The target was a tetratricopeptide repeat protein from Enterobacterales.

Target sequence: MLYKNGLLKDARCDKIMDLLNSSAQKDFELAYLNIGNLYSTGECVNRDMHEAVIWWEKASIKNNGQAEFNLAGAYMRGDGVFPDSGMADIYLKKSCSHGYAGACDLLKNNIHY

Starting antibody Fv, numbered sequentially along each chain: VH: QVQLVQSGSELKKPGASVRISCKASGYTFTNHAINWVRQAPGQGLEWMGWIFDDASRTTYAQAFTGRFVFSLDTSVNTAYLQINSLEAGDTAVYYCARIAPGLSYGIVYWGQGTLVTVSS VL: QSALTQPPSASGSPGQSVTISCTGTSSDIGRPHSVSWYQQHPGSAPKLIIYEVSKRPSGVPDRFSGSKSGNTASLTVSGLQAEDEADYYCSSYAGSNRLVFGGGTKLTVL

A model of the two together, with the target as the first chain:
Amino acid sequence: MLYKNGLLKDARCDKIMDLLNSSAQKDFELAYLNIGNLYSTGECVNRDMHEAVIWWEKASIKNNGQAEFNLAGAYMRGDGVFPDSGMADIYLKKSCSHGYAGACDLLKNNIHY
Amino acid sequence: QVQLVQSGSELKKPGASVRISCKASGYTFTNHAINWVRQAPGQGLEWMGWIFDDASRTTYAQAFTGRFVFSLDTSVNTAYLQINSLEAGDTAVYYCARIAPGLSYGIVYWGQGTLVTVSS
Amino acid sequence: QSALTQPPSASGSPGQSVTISCTGTSSDIGRPHSVSWYQQHPGSAPKLIIYEVSKRPSGVPDRFSGSKSGNTASLTVSGLQAEDEADYYCSSYAGSNRLVFGGGTKLTVL
């Protein structure tokens, strides 16, 4: 059992950040997605949706459908980016084409032209 | 191609109002926010805020909360900046502007600018 | 008062390099990817030349480069040409979909 002179350190966050930073240096798309997710929630870092968008865009370059779904939401809400319905639609379509079923379901329900 | 065409220059007295128009073409108007940027003569650029969609979503920079009003008329693809109770310090060129997709907060498309002169 | 501080002027001879700084508070410019740079010739609207600190839009030559360390961003113009004589502005995303601009730098090509 670890104990430090009455001071407690969040060792879980340190380990998470070390793992994610190491994996991102190796260009792993899941590291990009998860760093973006940390910034979007403020877990282990100060919440910053602009940073979340930047990291999710790195994952999108790797065709990560979950990151593209998150980007669609960010553009629809204007969270970390100026609101942009065109970009939201682009990322929603990319997300579906890259295998995120939730995006495909939204597109099917919204296709009523 | 995206175009933003602004109304012509205005000469006004202190206390009057002015409305600057910004007509957009080449894209689906309601899909993108319109930003407003001020540049006083010989001075730098000053971000004033943005308006999006059917005018339900706006943000004003702190210095521009009050006499400055953004609006849209989606039937004619036009954004407006109204300045009420004009002061001499409102003399400036006013730009409407829009981001490009995928360039984060980089503003690519600019109107030609509208000079407003406030003189007694 | 501009939220970001730039030198009011800079100069260089043709073929040389010039660097323009842009400094602000952590809340205004501390975010890693927040900075854009604009070029403005007299009588014209600004033109975006750098976004996300160091990226160039299509059509901007690679002699324009950007960097950032802490709360200070830099624009470097290498291989100066006469048409580079213009005003240069930094801008930054300052959170909550707000932007701030620098006061501008007049670049003179000697």
């Amino acid at each position: 059992m670890l104990y430090k002179n009455g001071l407690l350190k969040d060792a879980r966050c340190d380990k998470i950040m070390d793992l994610l930073n190491s994996s991102a240096q190796k260009d792993f798309e899941l590291a990009y997605l998860n760093i973006g997710n940390l910034y979007s929630t403020g877990e282990c870092v100060n919440r910053d949706m602009h940073e979340a968008v930047i990291w999710w865009e790195k994952a999108s370059i790797k065709n990560n459908g979950q990151a593209e779904f998150n980007l669609a939401g960010a553009y629809m809400r204007g969270d970390g980016v100026f609101p942009d319905s065109g970009m939201a639609d682009i990322y929603l379509k990319k997300s579906c084409s890259h295998g995120y079923a939730g995006a495909c379901d939204l597109l099917k329900n919204n296709i009523h032209y | 191609q995206v175009q933003l065409v602004q109304s012509g220059s205005e000469l006004k007295k202190p206390g009057a109002s002015v409305r600057i128009s910004c007509k957009a073409s080449g894209y689906t108007f309601t899909n993108h926010a319109i930003n407003w940027v001020r540049q006083a003569p010989g001075q730098g650029l000053e971000w004033m805020g943005w308006i999006f969609d059917d005018a339900s979503r706006t943000t004003y920079a702190q210095a521009f909360t009050g006499r400055f009003v953004f609006s849209l008329d989606t039937s004619v693809n036009t954004a407006y900046l109204q300045i009420n109770s004009l002061e001499a310090g409102d003399t400036a060129v006013y730009y409407c502007a829009r981001i490009a997709p995928g360039l984060s907060y980089g503003i690519v498309y600019w109107g030609q600018g509208t000079l407003v002169t406030v003189s007694s | 008062q501009s939220a970001l501080t730039q030198p009011p002027s800079a100069s260089g001879s043709p073929g040389q390099s010039v660097t323009i700084s842009c400094t602000g508070t952590s809340s205004d410019i501390g975010r890693p990817h927040s900075v854009s740079w604009y070029q403005q010739h007299p009588g014209s609207a600004p033109k975006l030349i750098i976004y996300e600190v160091s990226k160039r839009p299509s059509g901007v030559p690679d002699r324009f480069s950007g960097s950032k360390s802490g709360n200070t961003a830099s624009l470097t113009v290498s291989g100066l040409q006469a048409e580079d004589e213009a005003d240069y502005y930094c801008s930054s995303y300052a959170g909550s979909n707000r932007l701030v601009f620098g006061g501008g730098t007049k670049l003179t090509v000697l």

All structures and binding outcomes here were computed, with no measured affinities behind them.

The first variant carried light R31→S/E52→Q. Light R31 had formed a salt bridge with target D48, while light E52 lay against target I54, near the like charge of E57. The pair was predicted to boost binding and became the running best. Serine hydrogen-bonded to target D48, and glutamine kept the I54 contact. Relief of charge repulsion may have helped, although neither substitution was tested alone.

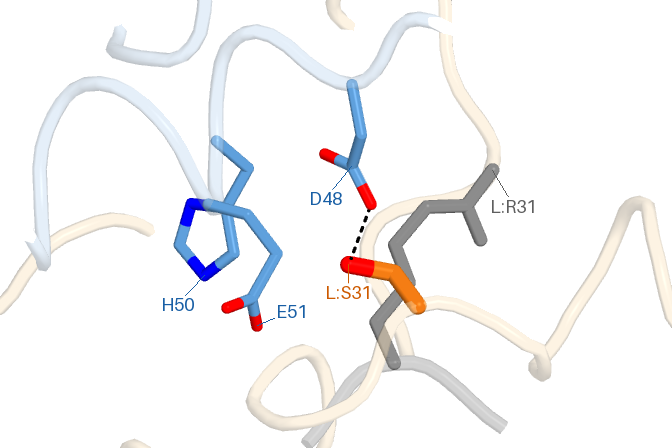
Light R31→S is shown beside target D48, H50 and E51, with the old side chain gray, the new one orange and target residues blue. Only one of the repeated predictions is pictured each time, with dashes for its possible hydrogen bonds; the text goes by what most predictions agree on, which may be fewer bonds.

Heavy W50→M/light S31→N replaced a tryptophan resting on target F82 and P83 and the serine bonded to target D48. This combination was predicted to diminish binding and was dropped. Methionine kept both contacts, heavy W47 reached target F82, and asparagine retained the hydrogen bond while touching target H50 and E51. The added contacts did not explain the loss, though a flexible methionine may have replaced a broad aromatic face poorly.

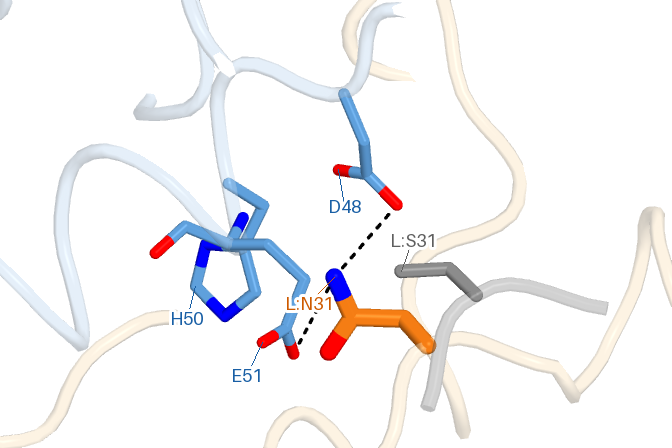
Light S31→N is shown with target D48, H50 and E51.

Next came heavy R57→N/P101→I/Y105→R. The arginine had hydrogen-bonded to the backbone of target M76 and R77, and the proline had touched target M87. The tyrosine had covered target H50, G80, V81 and F82. Binding was predicted to diminish sharply, so the running best stood. No reliable complex could be modelled, and the damage could not be assigned to any one substitution.

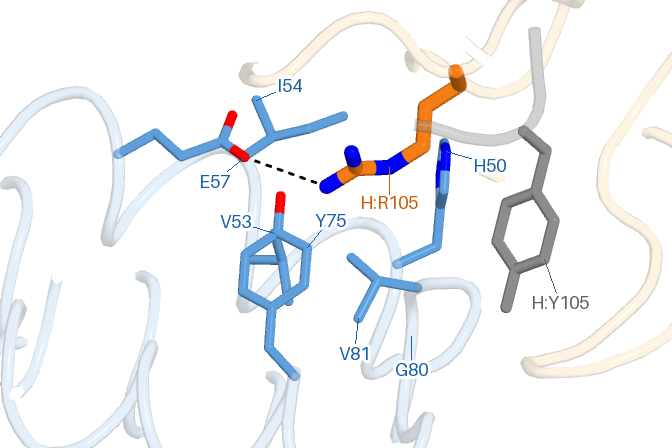
Heavy Y105→R appears among target residues including H50, E57, G80 and V81.

Heavy T30→V/S104→T altered residues that only grazed target S85 and H50, respectively. Predicted binding was essentially unchanged, and neither substitution was kept. Valine remained peripheral, while the new threonine settled against target H50 and V81. Its extra methyl group apparently added contact of little net value.

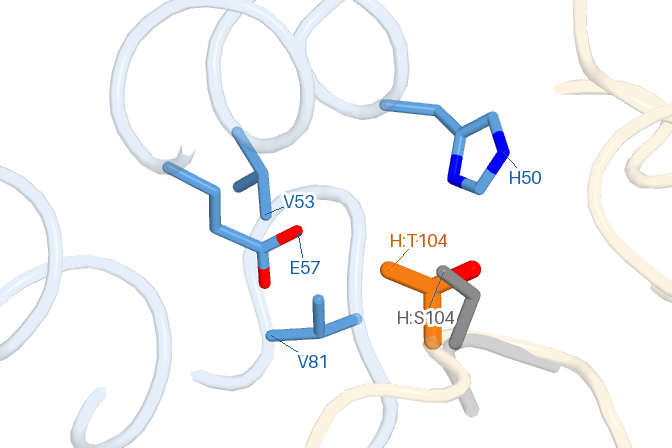
Heavy S104→T is shown near target H50, V53, E57 and V81.

In heavy A33→T/light S31→T/light S34→A, the original residues had, in order, touched target P83, hydrogen-bonded to D48 and brushed H50. The variant was predicted to diminish binding greatly and was discarded. Its placement on the target was too uncertain to read contacts from. Threonine branches close to the backbone, so crowding at heavy 33 or light 31 was one possible cause.

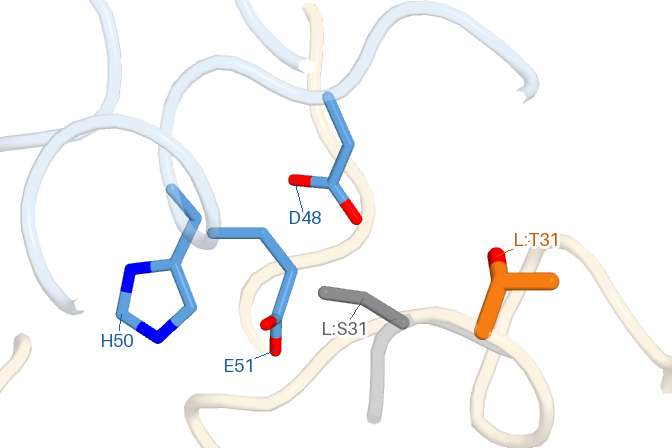
Light S31→T is shown near target D48, H50 and E51, with the variant laid onto the earlier design's pose.

Heavy Y105→I/light Y93→F changed two tyrosines that both touched target H50. The heavy one also covered target G80, V81 and F82 and hydrogen-bonded to the V81 backbone. Together the substitutions were predicted to boost binding, and both entered the running best. Isoleucine kept target H50 and F82, while phenylalanine extended across G80, V81 and F82. Heavy A33 gained a backbone hydrogen bond with target P83 and heavy W47 met target F82, although heavy P101 and light H33 lost contacts. The smaller residue at heavy 105 may have let the light-chain ring settle onto this target loop without a hydroxyl to bury.

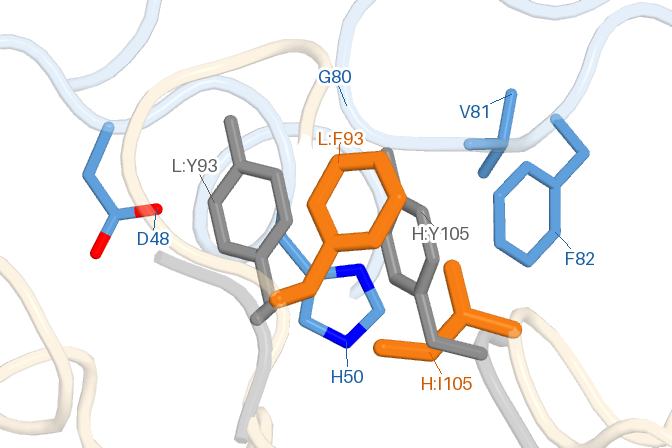
Heavy Y105→I/light Y93→F is shown with target D48, H50, G80, V81 and F82.

The next variant was heavy F52→L/light Q52→E. The phenylalanine had lain along target P83, D84 and S85, and the glutamine against target I54. The prediction was diminished binding, which left the running best in place. Leucine reached only target P83, and the recently gained contacts of heavy A33 and W47 disappeared. Glutamate again sat near target E57. Lost aromatic coverage was a plausible cause, though its effect could not be separated from that of the charge.

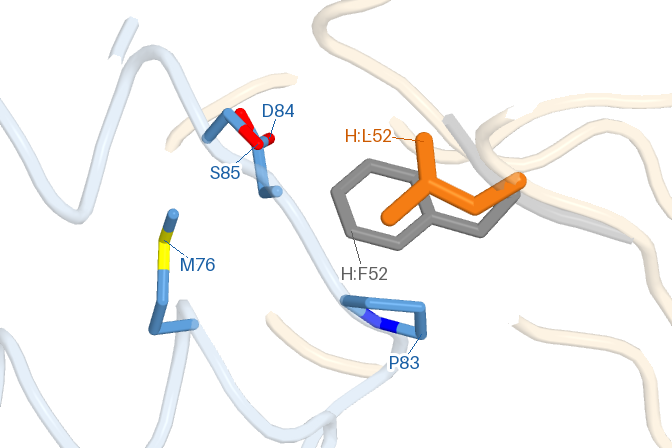
Heavy F52→L appears beside target M76, P83, D84 and S85.

Light S31→D/F93→Y replaced the hydrogen-bond partner of target D48 and the ring spanning target H50 and G80 to F82. These substitutions were predicted to diminish binding severely and were not retained. Modelling gave no dependable arrangement of the complex. Aspartate may have repelled target D48, and the restored hydroxyl may have suited the loop poorly.

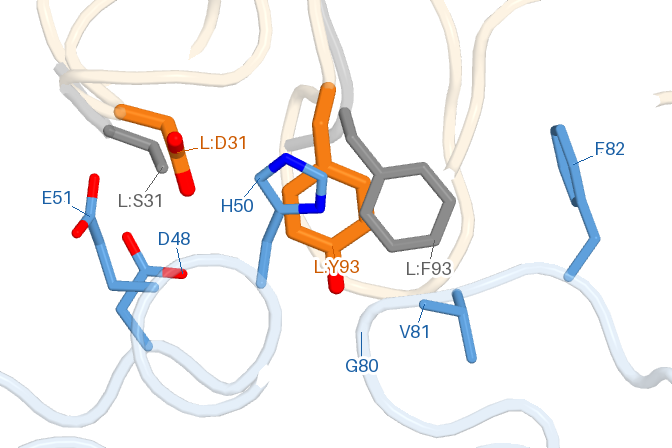
Light S31→D/F93→Y is shown with target D48, H50, E51 and G80 to F82.

Heavy A33→Y/I107→W enlarged two side chains. The alanine had nestled against target P83, sharing a backbone hydrogen bond with it, while the isoleucine scarcely reached target F82. Predicted binding diminished steeply, and the variant was set aside. Tyrosine now touched target F82, tryptophan found no lasting partner, and the antibody shifted. Heavy N35, W47 and I99 all lost target F82, and new contacts, including a salt bridge from heavy R98 to target D84, did not compensate. The added bulk probably disrupted the pocket around F82.

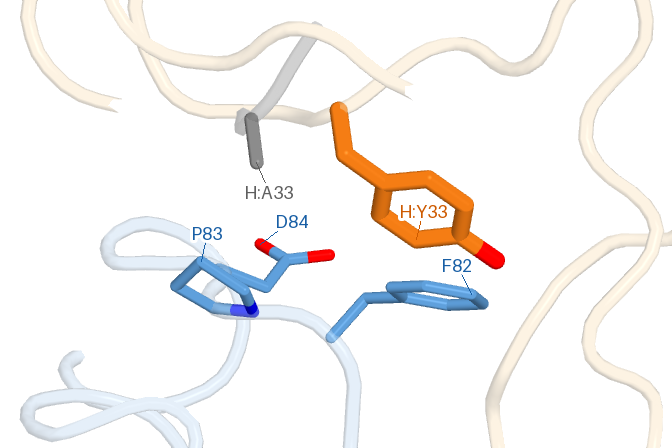
Heavy A33→Y is shown beside target F82, P83 and D84.

Heavy N31→I/heavy A55→R/light Q52→E followed. The asparagine had shared a backbone hydrogen bond with target S85 and touched G86, the alanine had no consistent contact, and the glutamine rested on target I54. This set was predicted to boost binding, and all three were carried forward. Isoleucine preserved the backbone bond, arginine found no stable partner, and glutamate returned near target E57. The contacts did not account for the gain, but the like charge was evidently tolerable in this combination.

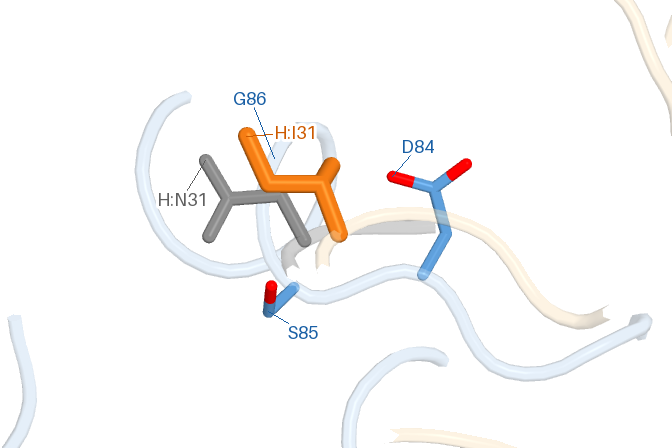
Heavy N31→I appears with target D84, S85 and G86.

Heavy I31→D/light S31→R exchanged the residues hydrogen-bonded to target S85 and D48, respectively. The pair was predicted to diminish binding greatly and was dropped. Aspartate kept the backbone bond and touched target G86, and arginine restored the salt bridge to target D48, but light S96 lost its hold on target M49. The aspartate may have been disfavored near target D84, or the long arginine may have unsettled the neighboring light-chain loop.

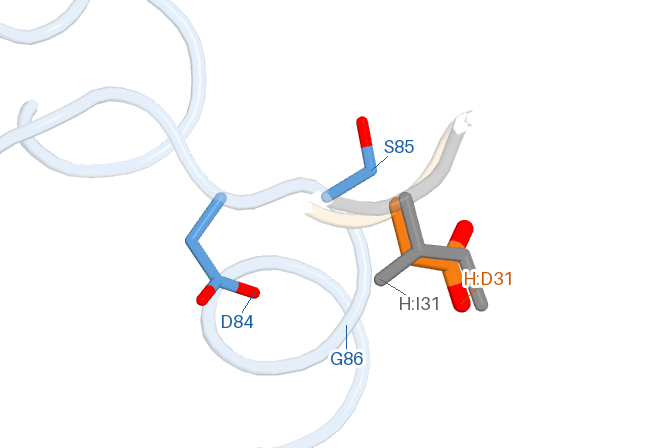
Heavy I31→D is shown with target D84, S85 and G86.

Heavy I99→V/L103→R changed the third heavy-chain binding loop, where the isoleucine had touched target F82 and the leucine had no persistent partner. The variant was predicted to boost binding and became the running best. Valine kept the F82 contact. Arginine stretched along target H50, V53 and I54, formed a salt bridge with E57 and hydrogen-bonded through its backbone to Y75. Heavy G102 gained a hydrogen bond to target D84, while heavy H32, A33 and F52 gave up contacts. The arginine plausibly helped by matching a partly nonpolar, partly acidic helix face, but it was not tested alone.

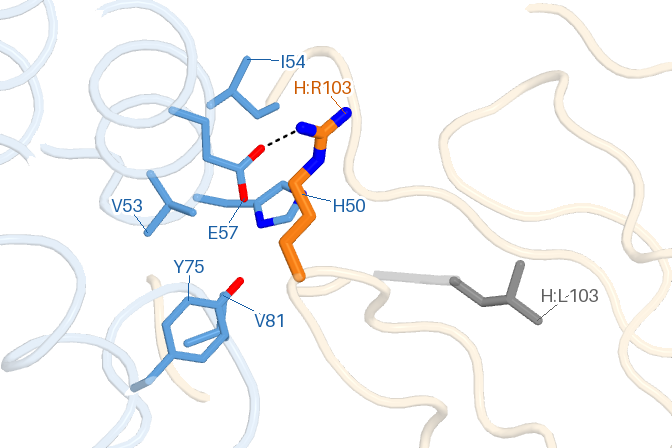
Heavy L103→R is shown with target H50, V53, I54, E57 and Y75, with the old binder laid onto the new pose.

Heavy R57→W/light G30→Y replaced an arginine bonded to the backbone of target M76 and a glycine without regular target contact. Binding was predicted to diminish, so neither was kept. Tryptophan only skimmed target M76 and R77, and tyrosine hardly reached D48. Light S96 traded its hydrogen bond to target M49 for one to D79. The rings apparently offered too little packing to repay the lost polar contacts.

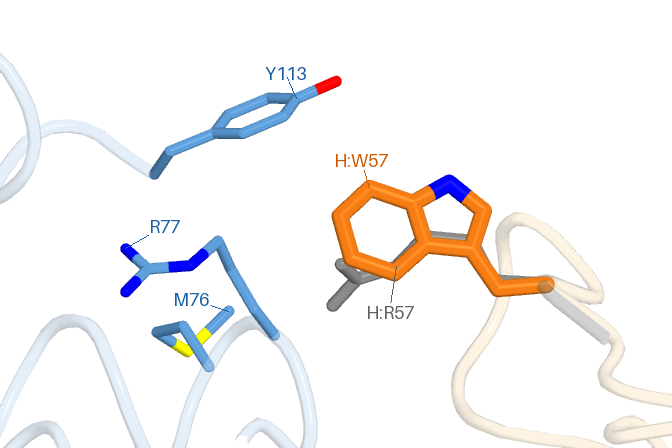
Heavy R57→W appears near target M76, R77 and Y113.

Heavy N35→D/light F93→M altered two residues touching target F82, with the phenylalanine also covering G80 and V81. This variant was predicted to diminish binding sharply and was discarded. No trustworthy bound structure emerged. Burying a charge beside target F82 or losing the light-chain ring could each have been costly.

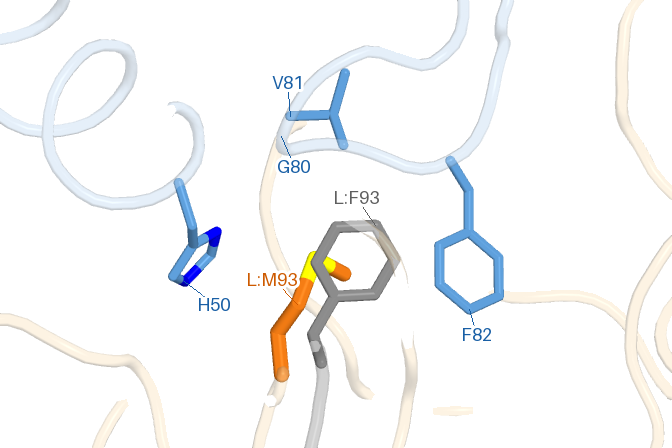
Light F93→M is shown with target H50, G80, V81 and F82.

The overall best design carried heavy N31→I/A55→R/I99→V/L103→R/Y105→I and light R31→S/Y93→F, with light E52 back to its starting identity. Together these substitutions were predicted to boost binding greatly over the start, and the interface was modelled with confidence.

Final sequence: VH: QVQLVQSGSELKKPGASVRISCKASGYTFTIHAINWVRQAPGQGLEWMGWIFDDRSRTTYAQAFTGRFVFSLDTSVNTAYLQINSLEAGDTAVYYCARVAPGRSIGIVYWGQGTLVTVSS VL: QSALTQPPSASGSPGQSVTISCTGTSSDIGSPHSVSWYQQHPGSAPKLIIYEVSKRPSGVPDRFSGSKSGNTASLTVSGLQAEDEADYYCSSFAGSNRLVFGGGTKLTVL

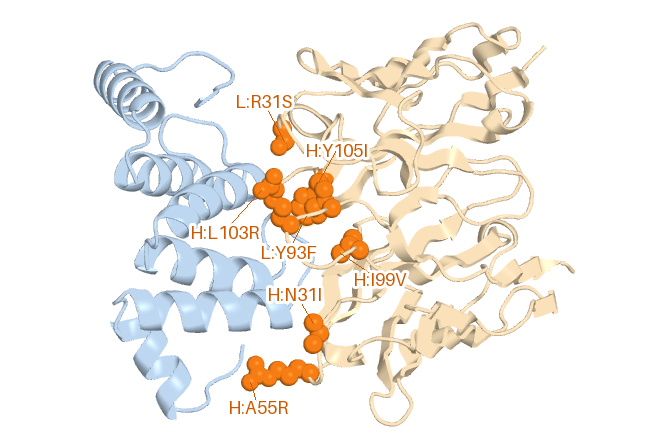
The final complex is shown with the target pale blue, the binder pale orange and side chains differing from the start as orange spheres.

The predictions favored a close, uncharged enclosure for target F82 and P83. It combined aromatic rings at heavy 50, heavy 52 and light 93, aliphatic side chains at heavy 99 and 105, alanine at heavy 33 and asparagine at heavy 35. Around this core, they favored serine at light 31 for target D48, arginine at heavy 57 for the target M76 backbone, and arginine at heavy 103 for the helix bearing target E57. Heavy 31 held target S85 through its backbone and accommodated isoleucine. Because substitutions always came in groups, these preferences remained inferences. The predicted liabilities to avoid were extra bulk at heavy 33, loss of the three core rings, larger residues at light 31, and aspartate at heavy 31, heavy 35 or light 31.